Client: The target is a glutaredoxin domain-containing protein from malvids: MEKISKLLEDKPVVIFSMTSCCMSHTIKSLISGYGANPTVYELDEMSNGSEIERALVELGCNPTVPAVFIGQQLIGGANQLMSLQVRNQLGSVLRRAGAIWI

The starting nanobody, numbered sequentially along its chain, is: QVQLQESGGGLVQAGGSLRLSCAASRSISRINYMNWYRQPPGMQRELVATINQVGFTDYADSVKGRFTISRDRARNTVYLQMNSLKPEDTGVYYCNAQNIPYGGDDTENYWGQGTQVTVSS

This is the structural model for those sequences.
Amino acid sequence: MEKISKLLEDKPVVIFSMTSCCMSHTIKSLISGYGANPTVYELDEMSNGSEIERALVELGCNPTVPAVFIGQQLIGGANQLMSLQVRNQLGSVLRRAGAIWI
Amino acid sequence: QVQLQESGGGLVQAGGSLRLSCAASRSISRINYMNWYRQPPGMQRELVATINQVGFTDYADSVKGRFTISRDRARNTVYLQMNSLKPEDTGVYYCNAQNIPYGGDDTENYWGQGTQVTVSS
């Protein structure tokens, strides 16, 4: 957990991913379309990637990636993010987190 | 469902310390927020401290620097360390587990029974 919290510090949007994950690109593009600048961590390119992956499983991420944090809160994976988008709630979530200004 | 049990309340003199515990019946690793609320005599319940799923904390202004929320995931327990206690800290302290399922408006809240804290002057 401590590793995840350090990676989230001062980052309004964080996406944990792997380079092979096509859905992560879709998620990044959706969030960027609101004017946000998501930080993406590719776990398969990080020396501590396995430790972070185990922590994401403990938090309840299934599948483990993509895992999206907005305002330092776990939103979930692609399904949860798309649910916010369909309900017109994603913009307000991003704004509350300081990820977008207008 | 999550069942919560508070302990550690009591009578203490001003300037003293207490540590409250909140034991959960299930794993707290998937709970979005674990919170401490308090209800002073004759007043509404108010948020005192919060810890989110990854360990970020926040506090009411009236307790900043004196109270510390923490968590032991292995024991499914949340703590409130209360230092430099004042008579205005007197009240019933409640543990609260809060889940916010994103994509819906159905916030889930689970409450303990509360533990009395009395700070004498």

Where does it sit?

Consultant: On a largely helical face of the target, reaching from Met1 and Leu8 across Leu59 and Gly60 to Gln73 and Arg87. All structures and binding effects here are computed estimates that only experiments could confirm.

Client: What does I100R do? Binder Ile100, in CDR3, has no steady target contact.

Consultant: The modelled interaction gets weaker. No reliable pose emerges, so the contacts cannot say why. The starting design remains the running best.

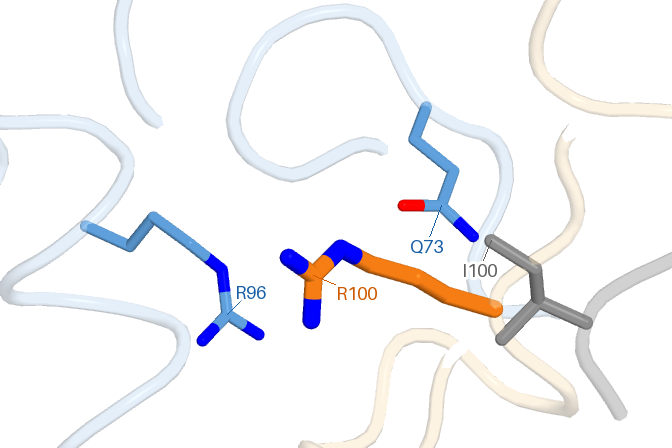
I100R near target Gln73 and Arg96, with the old side chain gray, the new one orange and target residues blue. Only one of the repeated predictions is pictured each time, with dashes for its possible hydrogen bonds; the description keeps to bonds found in a majority of the models.

Client: And R30G/Q53N/Q98E? Arg30 in CDR1 rests on target Gly60, Gln53 in CDR2 packs against target Leu59 and hydrogen-bonds to its backbone, and Gln98 in CDR3 makes no lasting contact.

Consultant: This mutant is a poorer predicted binder, with an uncertain placement. The shorter side chains at 30 and 53 may fall short of the target, though no mutation is isolated.

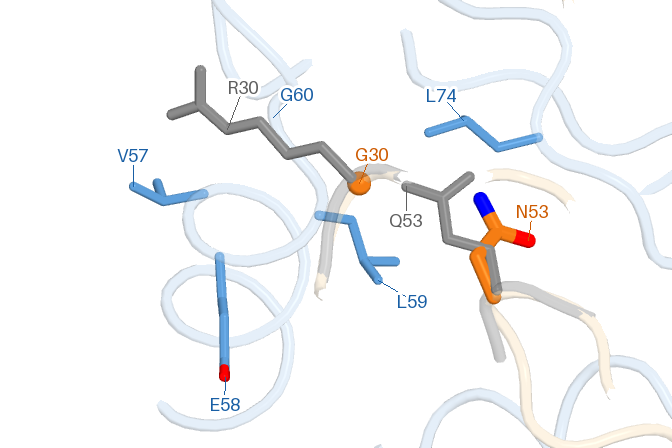
R30G/Q53N overlaid on the earlier pose, by target Leu59 and Gly60.

Client: What about S29N? Ser29 in CDR1 touches and hydrogen-bonds to target Glu58.

Consultant: It is predicted to bind more tightly and becomes the running best. Asn29 only grazes target Glu58 and Leu59, so the contacts do not explain the gain.

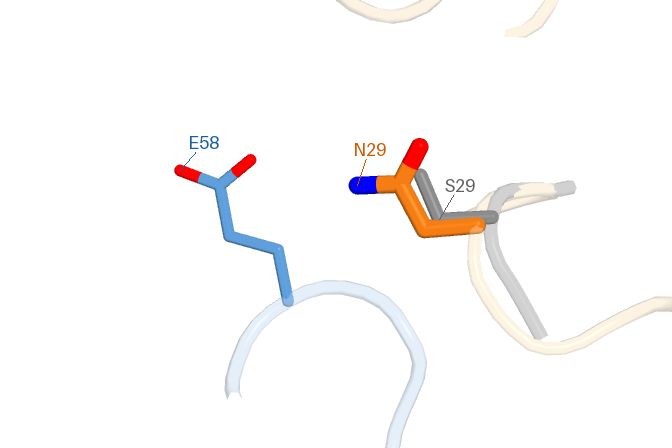
S29N beside target Glu58.

Client: Take R30Q/Y102R. Arg30 lies on target Gly60, and Tyr102 in CDR3 now lies on target Gln80.

Consultant: The pair is predicted to destabilize the complex. Gln30 packs against target Leu59 and Gly60, while Arg102 keeps the Gln80 contact and hydrogen-bonds to the Gly60 backbone. Perhaps that bond cannot make up for losing the aromatic ring, but either mutation could be responsible.

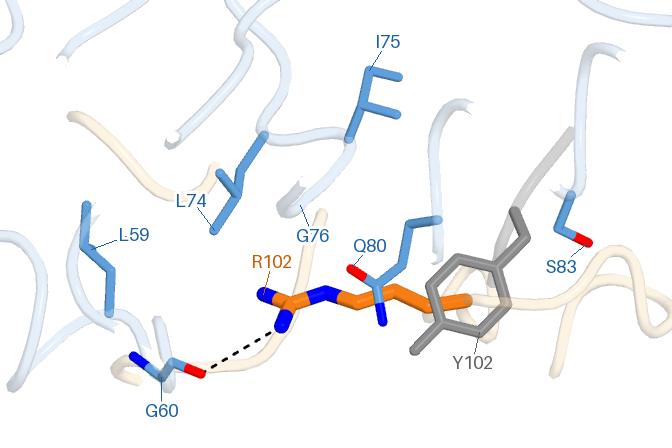
Y102R among target Gly60, Leu74 and Gln80.

Client: How about R30Y/Y102K, replacing the same residues on target Gly60 and Gln80?

Consultant: By the model, it is far less likely to bind, and it has no dependable pose. A flexible lysine may be a poor substitute for the flat ring at 102, although Tyr30 could also contribute.

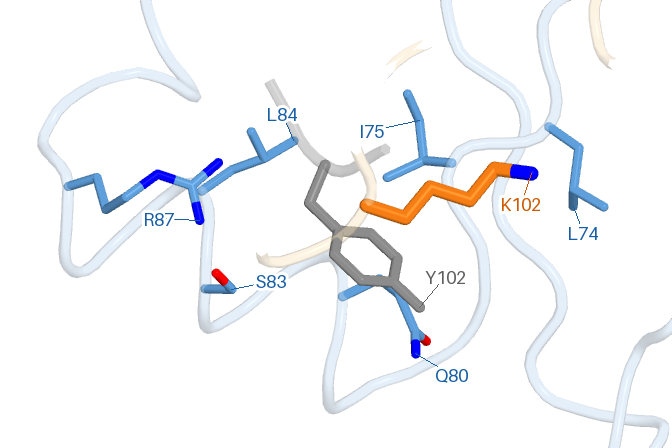
Y102K near target Leu74, Gln80 and Ser83.

Client: And Q53Y/D105E? Gln53 has its packing and backbone bond with target Leu59, while Asp105 in CDR3 just brushes target Arg87 and Gln89.

Consultant: The modelled interaction gets much weaker. The placement is unresolved, but a rigid tyrosine plausibly cannot reproduce the fit and hydrogen bond of glutamine. The share of D105E is unknown.

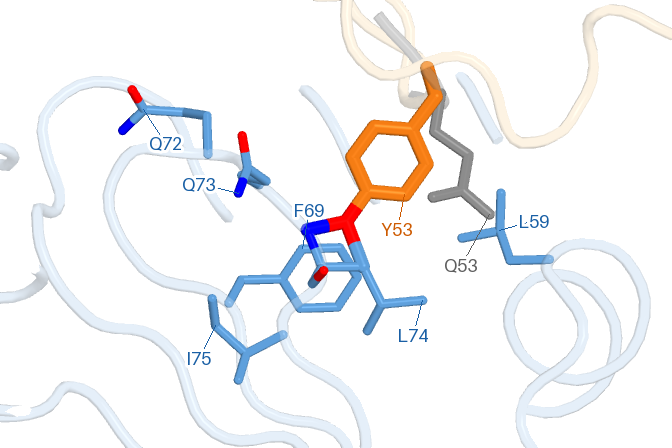
Q53Y near target Leu59, Phe69 and Gln72.

Client: What happens with Y33S/I100R/G104T? Tyr33 in CDR1 packs on and hydrogen-bonds to target Gln73, Ile100 skims that same residue, and Gly104 in CDR3 has no stable contact.

Consultant: This is a better predicted binder, and the new running best. Ser33 and Thr104 hold no steady contacts, and Arg100 only grazes target Gln80. However, the unchanged Tyr102 gains packing on target Cys61 and Asn62 and a hydrogen bond to the Gly77 backbone, so CDR3 may be settling differently. I100R alone fares worse in the starting design, which suggests that its surroundings matter.

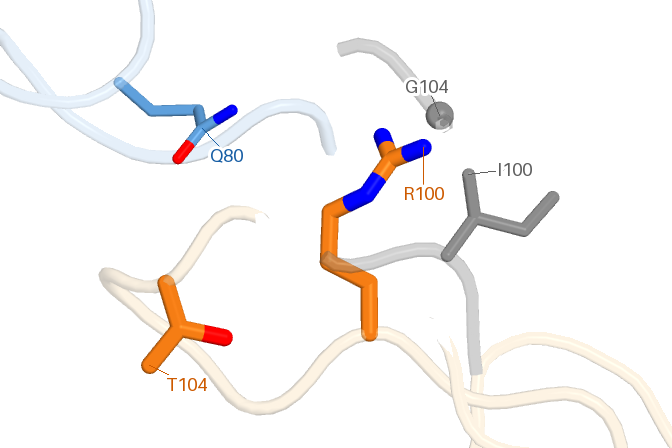
I100R/G104T near target Gln80, with the old binder superposed on the new pose.

Client: What of R30G/Q53N on this background? Arg30 still meets target Gly60, and Gln53 still bonds to target Leu59.

Consultant: It is predicted to bind far more weakly, with no trustworthy pose. Asparagine keeps the amide but is a carbon shorter, and glycine has no side chain, so lost reach is again a plausible cause.

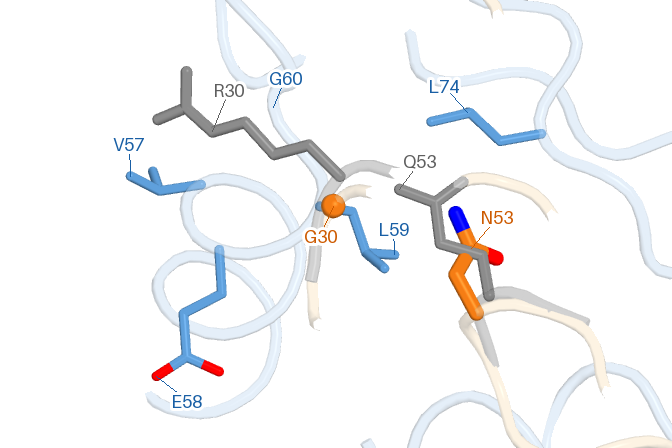
R30G/Q53N near target Glu58, Leu59 and Gly60.

Client: And R30Y/Y102R? Arg30 touches target Gly60. Tyr102 nestles against target Gly60, Cys61, Asn62, Leu74 and Gly76, and bonds to the Gly77 backbone.

Consultant: The mutant is predicted to destabilize the complex greatly. Tyr30 keeps the Gly60 contact, and Arg102 touches target Leu74 and bonds to the Leu59 and Gly60 backbones. But the pose shifts: binder Gln53 and Val54 lose their respective bond and packing with Leu59, and binder Arg100 approaches target Arg96. Those losses and the repulsion between like charges probably outweigh the new bonds.

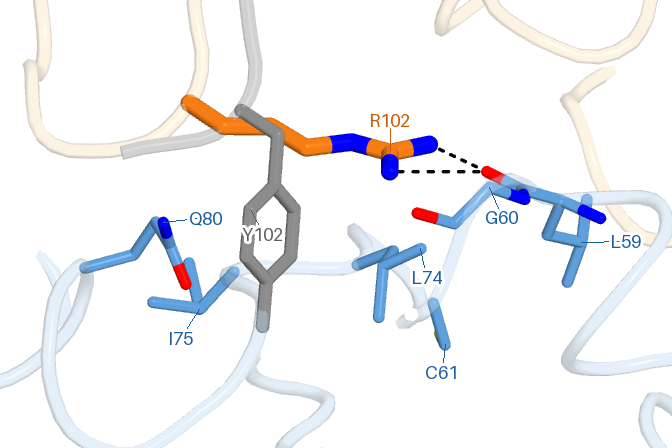
Y102R by target Leu59, Gly60 and Leu74, with the old binder superposed on the new pose.

Client: How does R30Q/P101V fare? Arg30 sits on target Gly60, and Pro101 in CDR3 has no persistent contact.

Consultant: The modelled interaction gets stronger, making this the running best. Gln30 covers target Leu59 as well as Gly60, while Val101 has no steady partner. Binder Tyr102 trades target Gly60 and Cys61 for Gln80, the Gly103 backbone bonds to target Ser83, and Thr104 meets target Arg87, although binder Val54 leaves Leu59. Removing proline may let the loop lie along the target helix, but neither mutation can take sole credit.

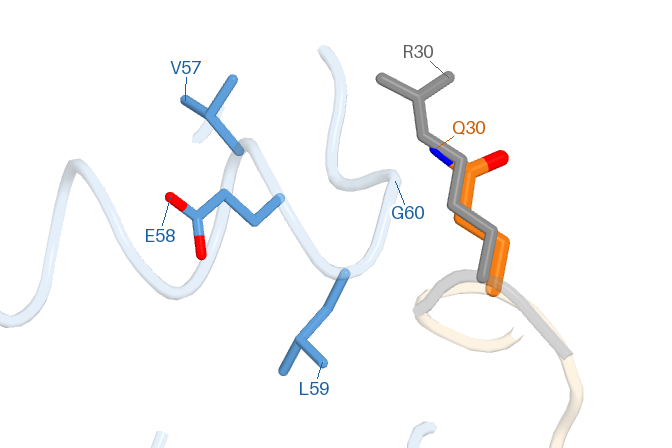
R30Q beside target Leu59 and Gly60.

Client: Consider R100K/D105E. Arg100 now hydrogen-bonds to target Gln73. Asp105 packs on target Gln89 and Val93, bonds to Gln89 through its own backbone, and forms a salt bridge with target Arg96.

Consultant: It is a poorer predicted binder. Lys100 and Glu105 keep the same charges and contacts, which leaves the decline unexplained. Side-chain length and shape may matter.

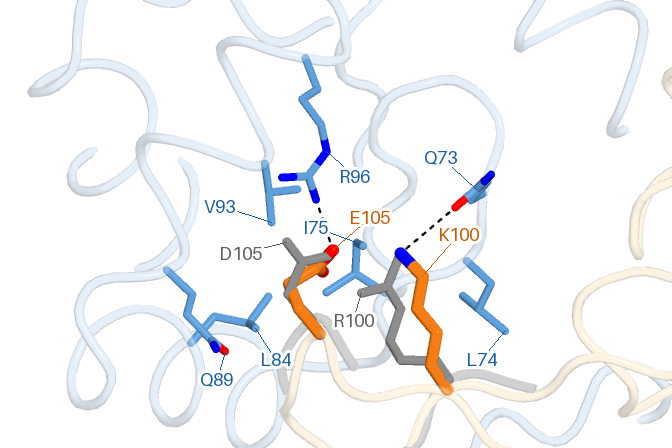
R100K/D105E with target Gln73, Gln89, Val93 and Arg96.

Client: And D105W alone, replacing the aspartate that meets target Gln89, Val93 and Arg96?

Consultant: Predicted binding is much weaker. Trp105 packs on target Ile75, Val93 and Arg96, and binder Arg100 gains a bond to the target's Leu74 backbone, but the salt bridge and Gln89 bond disappear. Greasy bulk apparently cannot replace a small acid beside this arginine.

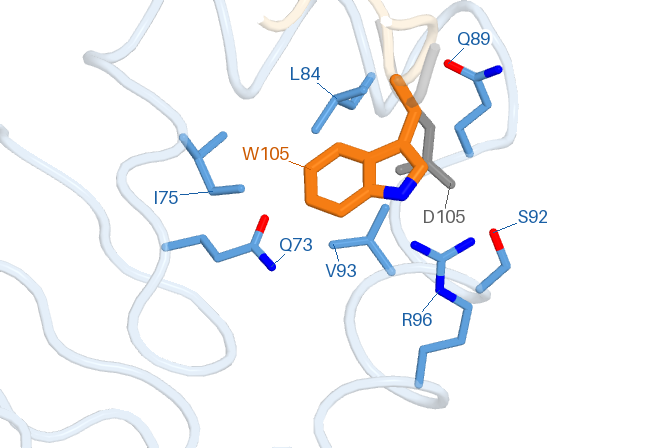
D105W among target Ile75, Gln89, Val93 and Arg96.

Client: What about V54I/F56S/Y102P? In CDR2, Val54 touches target Ile4 and Phe69, and Phe56 covers target Ser5, Leu8, Glu9 and Gln72. Tyr102 packs on and bonds to target Gln80.

Consultant: The model makes this mutant far less likely to bind and cannot place it with confidence. Two aromatic rings go at once, probably costing buried surface, and proline constrains the loop. V54I cannot be judged separately.

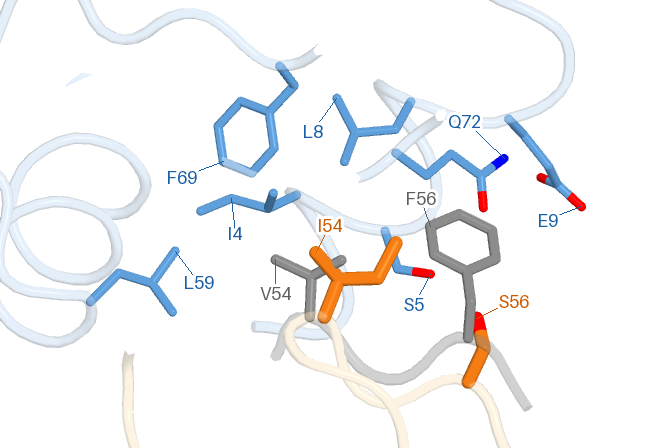
V54I/F56S near target Ile4, Leu8, Phe69 and Gln72.

Client: And the reversion N29S? Asn29 now rests against target Met1.

Consultant: That is predicted to destabilize the complex. Ser29 regains its hydrogen bond and packing with target Glu58, and binder Val54 picks up target Leu8. The Met1 contact might be worth more, though asparagine is also favored earlier without it.

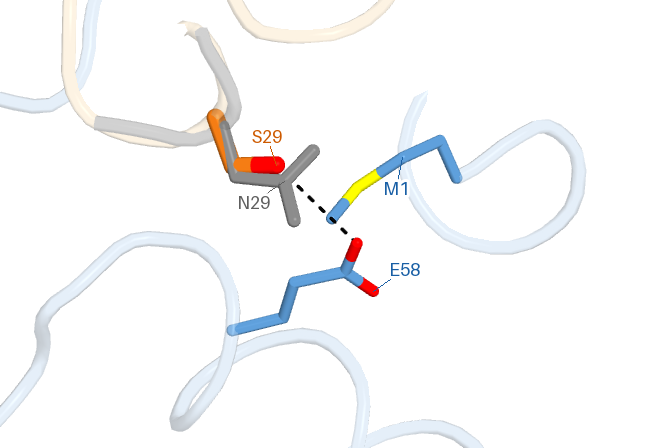
N29S with target Met1 and Glu58.

Client: How about F56H/Y102W? Phe56 spans target Ser5, Leu8, Glu9 and Gln72, and Tyr102 bonds to target Gln80.

Consultant: It is a much poorer predicted binder, without a reliable pose. Histidine is more polar than phenylalanine, and tryptophan is bulkier than tyrosine and lacks its hydroxyl. Aromaticity alone seems insufficient in at least one of these spots.

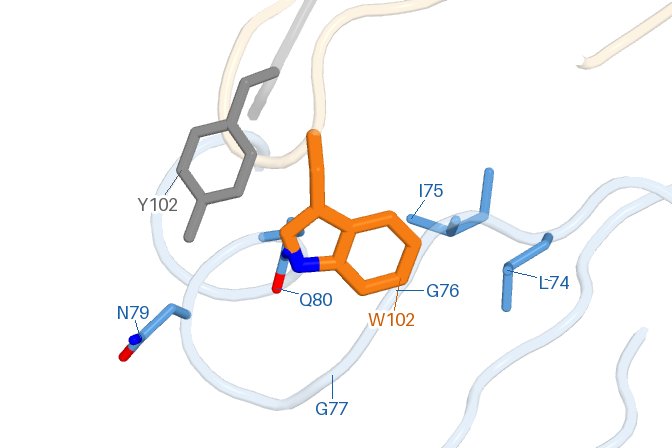
Y102W overlaid on the earlier pose, near target Gly77, Asn79 and Gln80.

Client: And Q30P/G103D? Gln30 lies across target Leu59 and Gly60, and the Gly103 backbone bonds to target Ser83.

Consultant: The modelled interaction gets far weaker. Pro30 only skims target Glu58, Leu59 and Gly60. Asp103 keeps the Ser83 bond and adds packing and a bond with target Gln80, but the pose moves, pulling binder Thr104 off target Arg87 and Asp105 off target Gln89. Either a stiffened CDR1 or a crowded CDR3 could cause that shift.

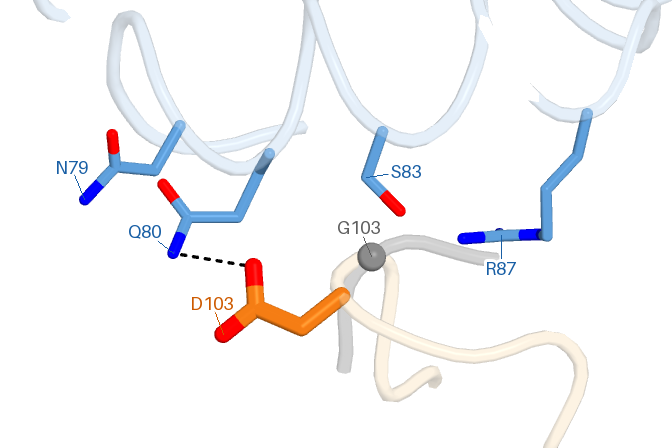
G103D near target Gln80, Ser83 and Arg87.

Client: Which design is best overall?

Consultant: The one carrying S29N/R30Q/Y33S/I100R/P101V/G104T, a far better predicted binder than the start, with a confidently modelled interface: QVQLQESGGGLVQAGGSLRLSCAASRSINQINSMNWYRQPPGMQRELVATINQVGFTDYADSVKGRFTISRDRARNTVYLQMNSLKPEDTGVYYCNAQNRVYGTDDTENYWGQGTQVTVSS

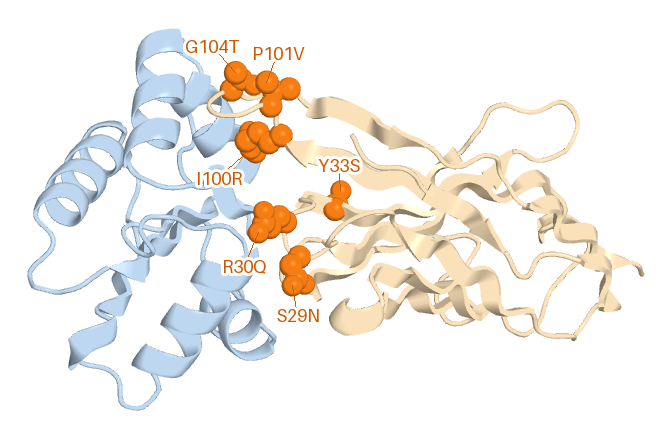
The final complex, with the target pale blue, the binder pale orange and side chains that differ from the start as orange spheres.

Client: So what does this target want from a binder?

Consultant: Around the target's Leu59 and Gly60, the predictions favor glutamines at binder positions 30 and 53, the latter reaching the backbone. They prefer Asn29 to serine, and retain nonpolar Val54 and Phe56 against target Ile4, Phe69 and Leu8. In CDR3, they favor Arg100 for target Gln73 in this loop setting, Tyr102 for Gln80, a glycine at 103 beside Ser83, Thr104 on Arg87, and a short acid at 105 facing Arg96.

They disfavor tryptophan at 105 and every mutant that replaces Gln53, Phe56 or Tyr102, or puts glycine, tyrosine or proline at 30. Only positions 29, 100 and 105 are changed singly, so the other preferences are less certain. They also caution against a new hydrogen bond that comes at the cost of the existing pose.